User: The target is a cupin domain-containing protein from Halorientalis, possibly just one domain of it.
Target sequence: MDHVSLEDMENHPRVADVQKHATEPLNLADMALNYYELAPGDSFSGGLHTHMNQEEVFLVMEGTATFQTKDDEIEVGANEIVRFAPGEYQEGRNDGDERVRAVAMGAPQDAGETRSALPCQECGAEYHIVEITADGVELTCPECGNEVEM
Starting binder, a 63-residue minibinder: RKRPVTPRVAMIYFERYGNAFYTAKLLAPIAKYVDELSDEDREIFEELSEEVEEAIEEERARR

Predicted complex (target, then binder):
Amino acid sequence: MDHVSLEDMENHPRVADVQKHATEPLNLADMALNYYELAPGDSFSGGLHTHMNQEEVFLVMEGTATFQTKDDEIEVGANEIVRFAPGEYQEGRNDGDERVRAVAMGAPQDAGETRSALPCQECGAEYHIVEITADGVELTCPECGNEVEM
Amino acid sequence: RKRPVTPRVAMIYFERYGNAFYTAKLLAPIAKYVDELSDEDREIFEELSEEVEEAIEEERARR
């Protein structure tokens, strides 16, 4: 049995004001679980993306998040849950004026290839492959190999 | 070698998805290469940058 309090977890803000990863403190083996707080204007991901091997679920605890797909947009409020299948593009944002608190869950833990919905300017491919490194976010075209400067 | 997306790709993204904050991140590195843009791409860059800045300012003002 492993147990941790959210307030004892490290904060790793990137595009969300608060982002906390449960994998290490809970020794998660088969799933990912992350805690988020979004100030107005923040995002869970910082862009429309998908995980090719992982379903992802968001439970909104406070506030209202707007989740955008390629074709639709929905609002997900407190005590509501949304699921995205592997390969389904999504981005959750705080387009409102109050703070959003949410938990994101993913399974399996290995998300596989992550894709950004950004088209390639060199060859017109419909997406880039995403890698997050110590230096930031890297985007590479799967068709021609073009690397995007972010 | 790495280059940012073109102003046209950033414009297409913004028209499709309307994410001003992310579009601003796409536009920021383009500023280093403005002198290399075609006249058409420079016009797109300038107009889109203004539109995105207005959208961000409107979002901030709602607080």
Where does the binder sit?

Model: Its opening loop lies along target E147 to E149, while its first two helices cover the target loops around L48 and P119. All structures and binding outcomes here are computed, with nothing measured.

User: What happens in a trial of R3Q, N19D and E59R?

Model: The modelled interface improves, and this becomes the parent sequence, the running best. Binder Q3 keeps the opening loop's backbone hydrogen bond to target E149 and adds bonds to Q121 and E147. Binder D19 trades a hydrogen bond to target E91 for a salt bridge to R93. In helix 3, R59 gains salt bridges to target E73 and D95. The new pairings may outweigh nearby like charges, but no edit can be credited alone.

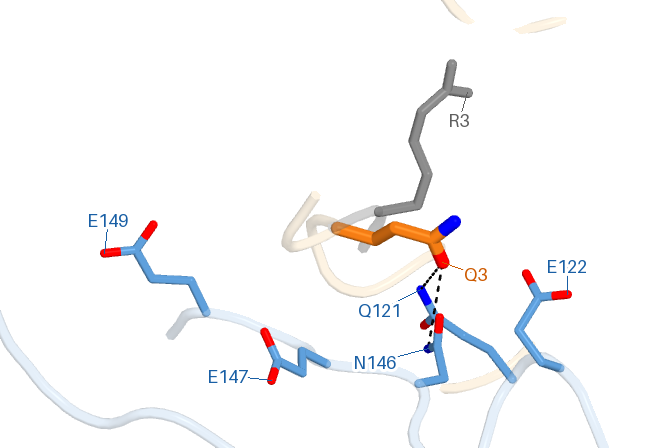
R3Q near target Q121, E122, E147 and E149, with the old side chain gray, the new one orange and target residues blue. The close-ups each come from a single predicted structure, whose polar contacts are dashed; only those that persist from model to model count as bonds in the text.

User: And V5I, in the opening loop?

Model: The prediction is essentially unchanged, so the parent sequence stays. Isoleucine rests against target V148 and M150, which valine only grazes, without evident benefit.

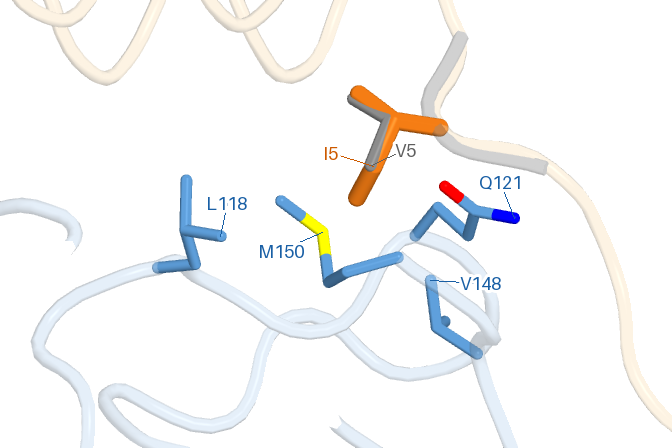
V5I beside target L118, Q121, V148 and M150.

User: How about Y17F, D19Q and L26F?

Model: They are expected to hurt badly and are dropped. Binder F17 loses target K70, Q19 swaps the R93 salt bridge for hydrogen bonds to target L48 and E91, and F26 keeps leucine's partners. Binder Y13 also loses its bond to the target L48 backbone. The blame cannot be separated here.

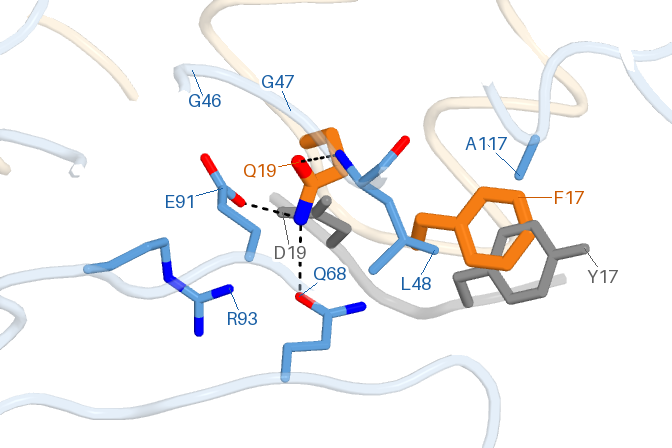
D19Q and Y17F near target L48, Q68, E91 and R93.

User: What does F21P do?

Model: It outperforms in silico and joins the parent sequence. Phenylalanine touches target G41, R93 and D95, but proline only R93. The contacts don't explain the gain; perhaps proline steadies the start of helix 2.

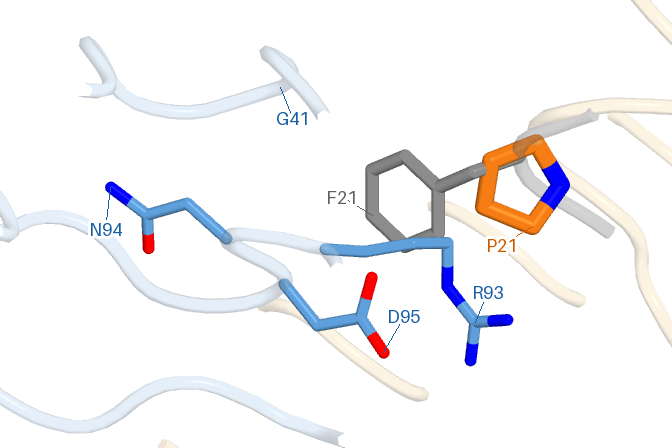
F21P near target G41, R93 and D95.

User: And I12V, in helix 1?

Model: The calculation is indifferent, and I12 stays. Valine sits against target P119, which isoleucine merely brushes, suggesting this contact matters little.

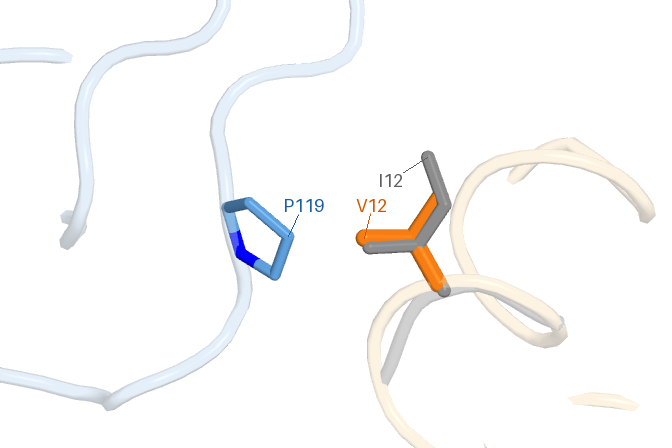
I12V beside target P119.

User: What about its neighbor, Y13L?

Model: The modelled interface deteriorates sharply, so Y13 stays. Leucine still meets target L48, A117 and L118, but loses P119 and the hydrogen bond to the L48 backbone. Both ring and hydroxyl may matter.

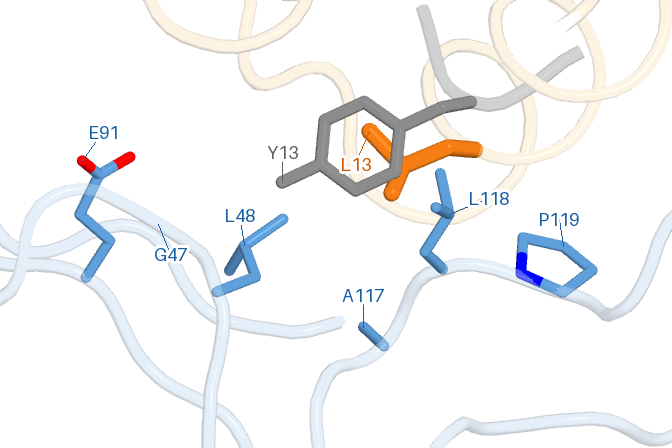
Y13L among target L48, A117, L118 and P119.

User: How does P4R fare?

Model: It is expected to be a stronger binder and becomes the parent sequence. Either residue bonds to target Q121 through its backbone, but binder Q3 now gains hydrogen bonds to target Q121 and E122. Removing proline may let the loop settle, or positive charge may suit this acidic region.

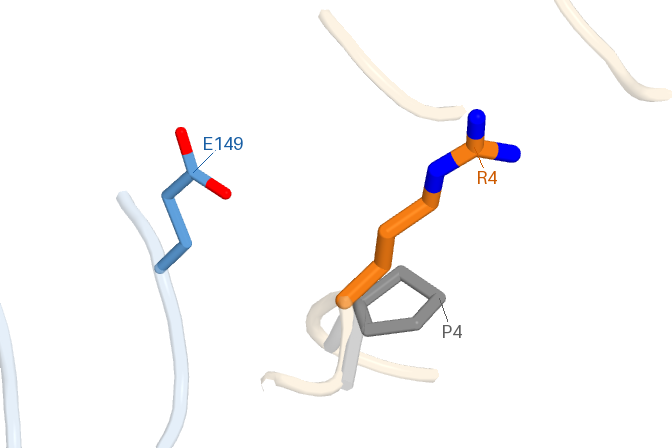
P4R near target E149.

User: And Y13F?

Model: It underperforms in silico, though less than leucine did, and is dropped. The ring keeps all of tyrosine's packing, including target P119, but cannot bond to the L48 backbone. That suggests the hydroxyl itself contributes.

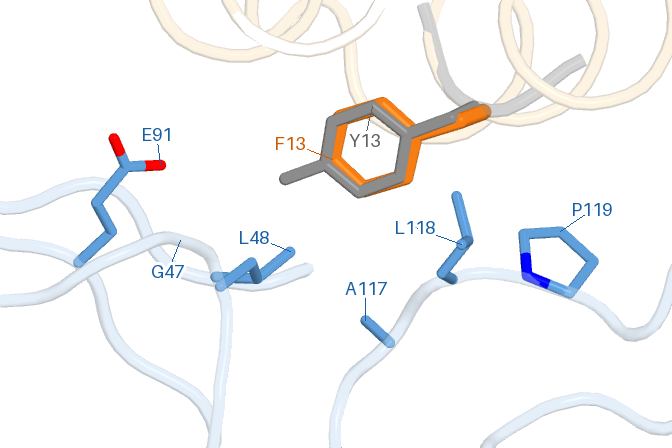
Y13F among target L48, A117, L118 and P119.

User: What about I12Y, R16Q and Y22W?

Model: The calculation strongly disfavors them, leaving the parent sequence in place. Binder Y12 still only skims target P119, and Q16 loses arginine's faint touch there. In helix 2, W22 keeps target G46 and G47 and adds M150, while binder K25 loses its hydrogen bond to target S43. These modest changes don't explain so large a drop.

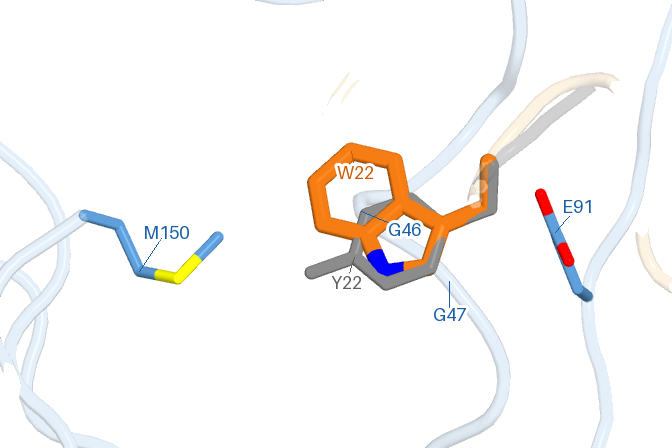
Y22W near target G46, G47 and M150.

User: And Y17V, at the end of helix 1?

Model: This is expected to be a much weaker binder, so Y17 stays. Valine touches target L48 and Q68 but loses K70, A117 and the backbone bond to Q68. Binder Y13 loses its hydrogen bond and some packing too, so a large ring at 17 may support its neighbor.

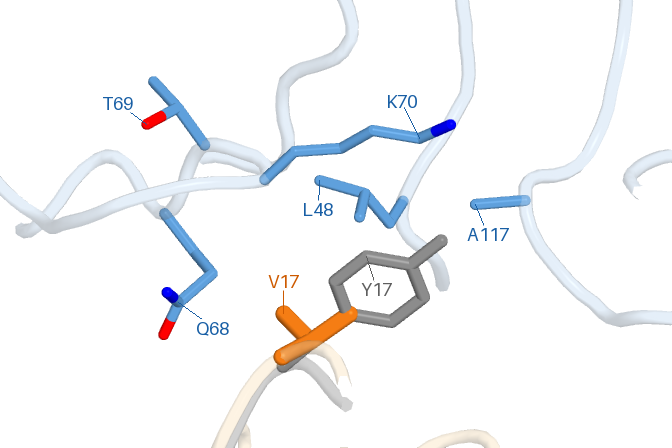
Y17V near target L48, Q68, K70 and A117.

User: What does V9F do?

Model: It underperforms heavily in silico and is discarded. Phenylalanine adds target L118 and C120 to valine's P119 and Q121, but binder Y13 loses its hydrogen bond and binder K2 its salt bridge to target E138. The bulk probably displaces useful contacts.

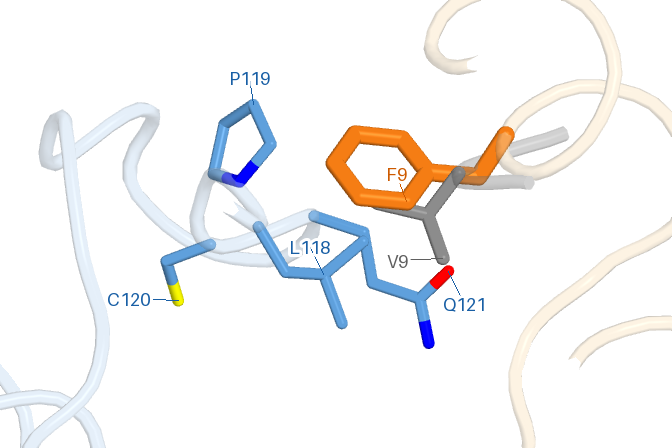
V9F against target L118, P119, C120 and Q121.

User: How about R16E, R59I and R60L?

Model: The modelled interface deteriorates greatly, and none is kept. No new side chain holds a steady target contact. Binder R16 and R60 touch only lightly in the parent sequence, whereas R59 supplies salt bridges to target E73 and D95. Losing positive charge against an acidic surface is a plausible shared cause.

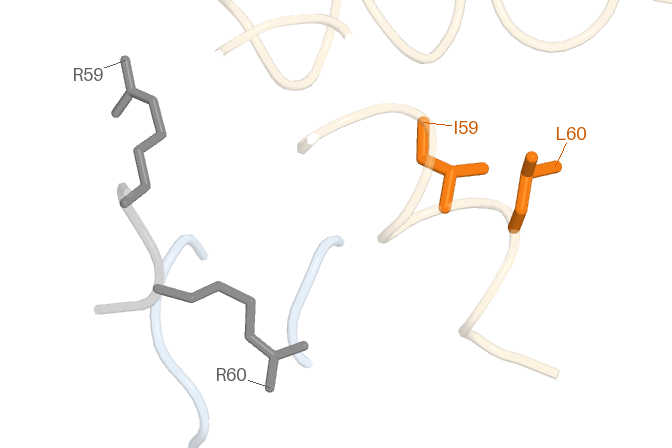
R59I and R60L, with the old binder laid onto the new pose and no target residue near enough to draw.

User: And Y17A, L26Y and R63K?

Model: They are expected to hurt severely and are set aside. The binder shifts position. Its A17 loses target K70 and A117, and its terminal K63 lacks arginine's salt bridge to target E75. Binder Y26 adds target L118, L139 and V148, but binder D19 loses its salt bridge. Shrinking 17 fits the valine result, though any edit could contribute.

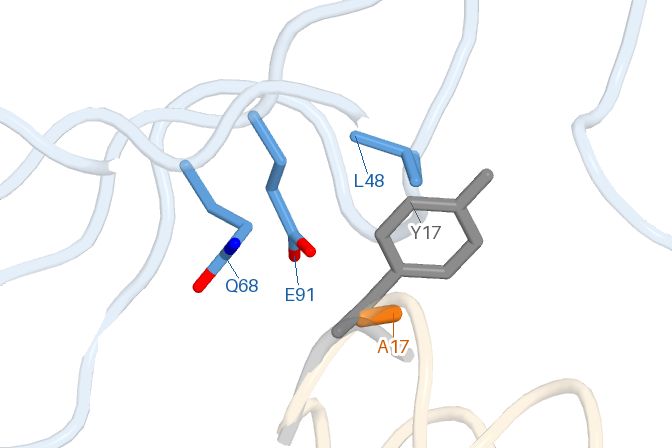
Y17A near target L48, Q68 and E91, with the old binder laid onto the new pose.

User: What about Q3E, G18A and R63E?

Model: This set is heavily disfavored by the calculation and dropped. Binder E3 loses glutamine's network with target Q121, E122, N146, E147 and E149, making only a backbone bond to E126. Binder A18 has no lasting contact, and E63 loses the bridge to target E75. Both glutamates may be repelled by the acidic surroundings.

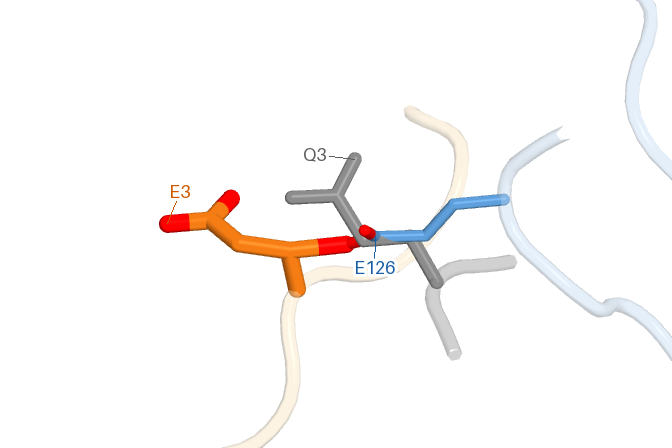
Q3E near target E126, with the old binder laid onto the new pose.

User: And I12M, R16M and D19A?

Model: A far weaker binder is expected, so the parent sequence stands. Binder M12 leans on target P119 and M16 grazes K70 and P119, while A19 gives up the R93 salt bridge. Binder Y13 also loses much of its packing. Either loss could matter.

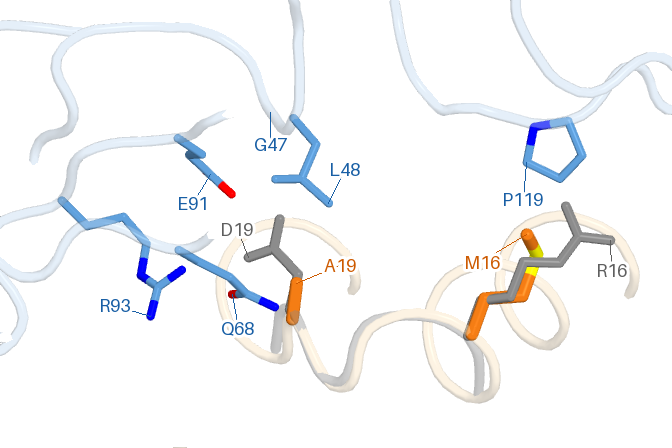
D19A and R16M near target Q68, E91, R93 and P119.

User: How do V9L, Y22T and L26V fare?

Model: They underperform by a wide margin in silico and are not kept. Binder L9 adds target L118, T22 trades target G46 for a hydrogen bond to E91, and V26 still touches target M150. Crowding at 9 or losing a flat ring over the target's glycines could be responsible.

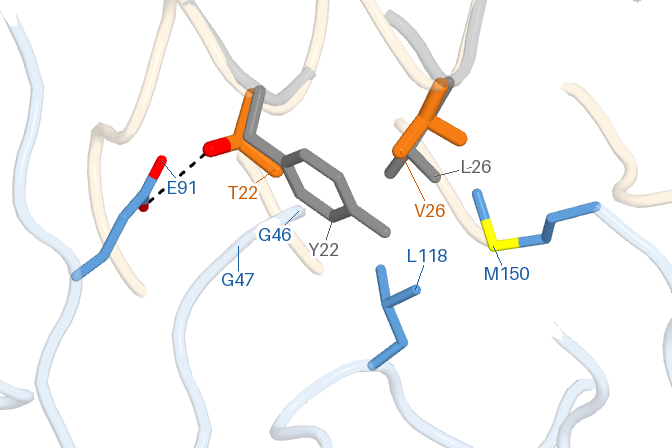
Y22T and L26V near target G46, G47, E91 and M150.

User: And Y17F alone?

Model: The modelled interface holds about level, and the parent sequence stays. Phenylalanine keeps target L48, K70 and A117 and the backbone bond to Q68, so the hydroxyl seems dispensable. The earlier drop with this edit probably involves D19Q, L26F or the combination.

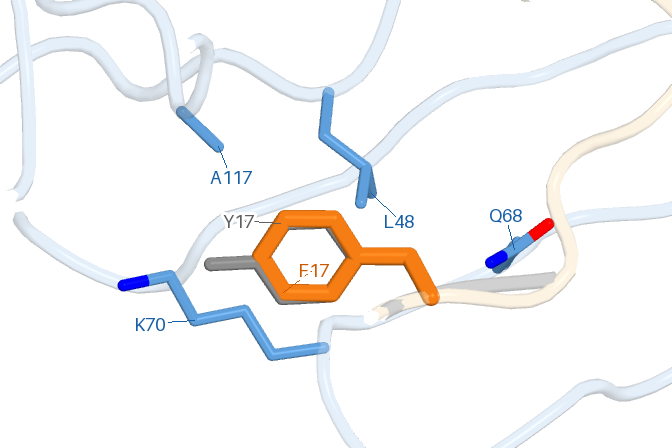
Y17F near target L48, Q68, K70 and A117.

User: Which design comes out best overall?

Model: The one carrying R3Q, P4R, N19D, F21P and E59R. It is expected to be a much stronger binder than the start, with a confidently predicted interface.
Final sequence: RKQRVTPRVAMIYFERYGDAPYTAKLLAPIAKYVDELSDEDREIFEELSEEVEEAIEERRARR

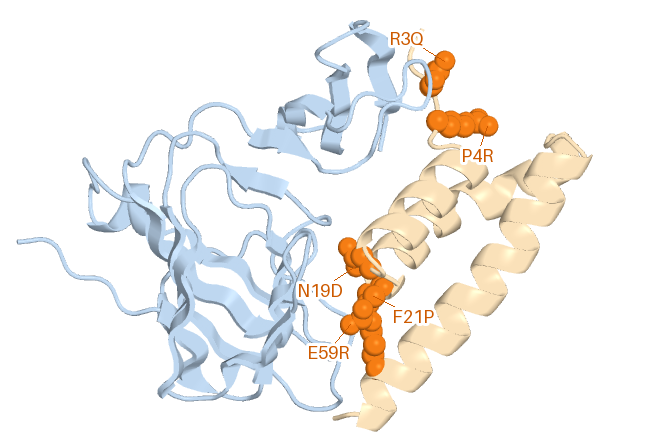
The whole final complex, with the target pale blue, the binder pale orange and side chains changed from the start as orange spheres.

User: What does this target want from a binder?

Model: The predictions favor tyrosine at binder 13, bonding to the target L48 backbone, an aromatic ring at 17, and compact valine at 9 against target P119 and Q121. Arginine at 4 and proline at 21 each help individually.

On evidence from grouped edits only, they favor binder Q3 bonding along target Q121 and E147 to E149, D19 facing target R93, Y22 over target G46 and G47, and R59 and R63 facing target E73, D95 and E75.

Binder positions 5 and 12 tolerate the conservative swaps tried. The predictions argue against bulk at 9, small side chains at 17, losing the hydroxyl at 13 and, more tentatively, removing positive charge opposite the target's acidic patches.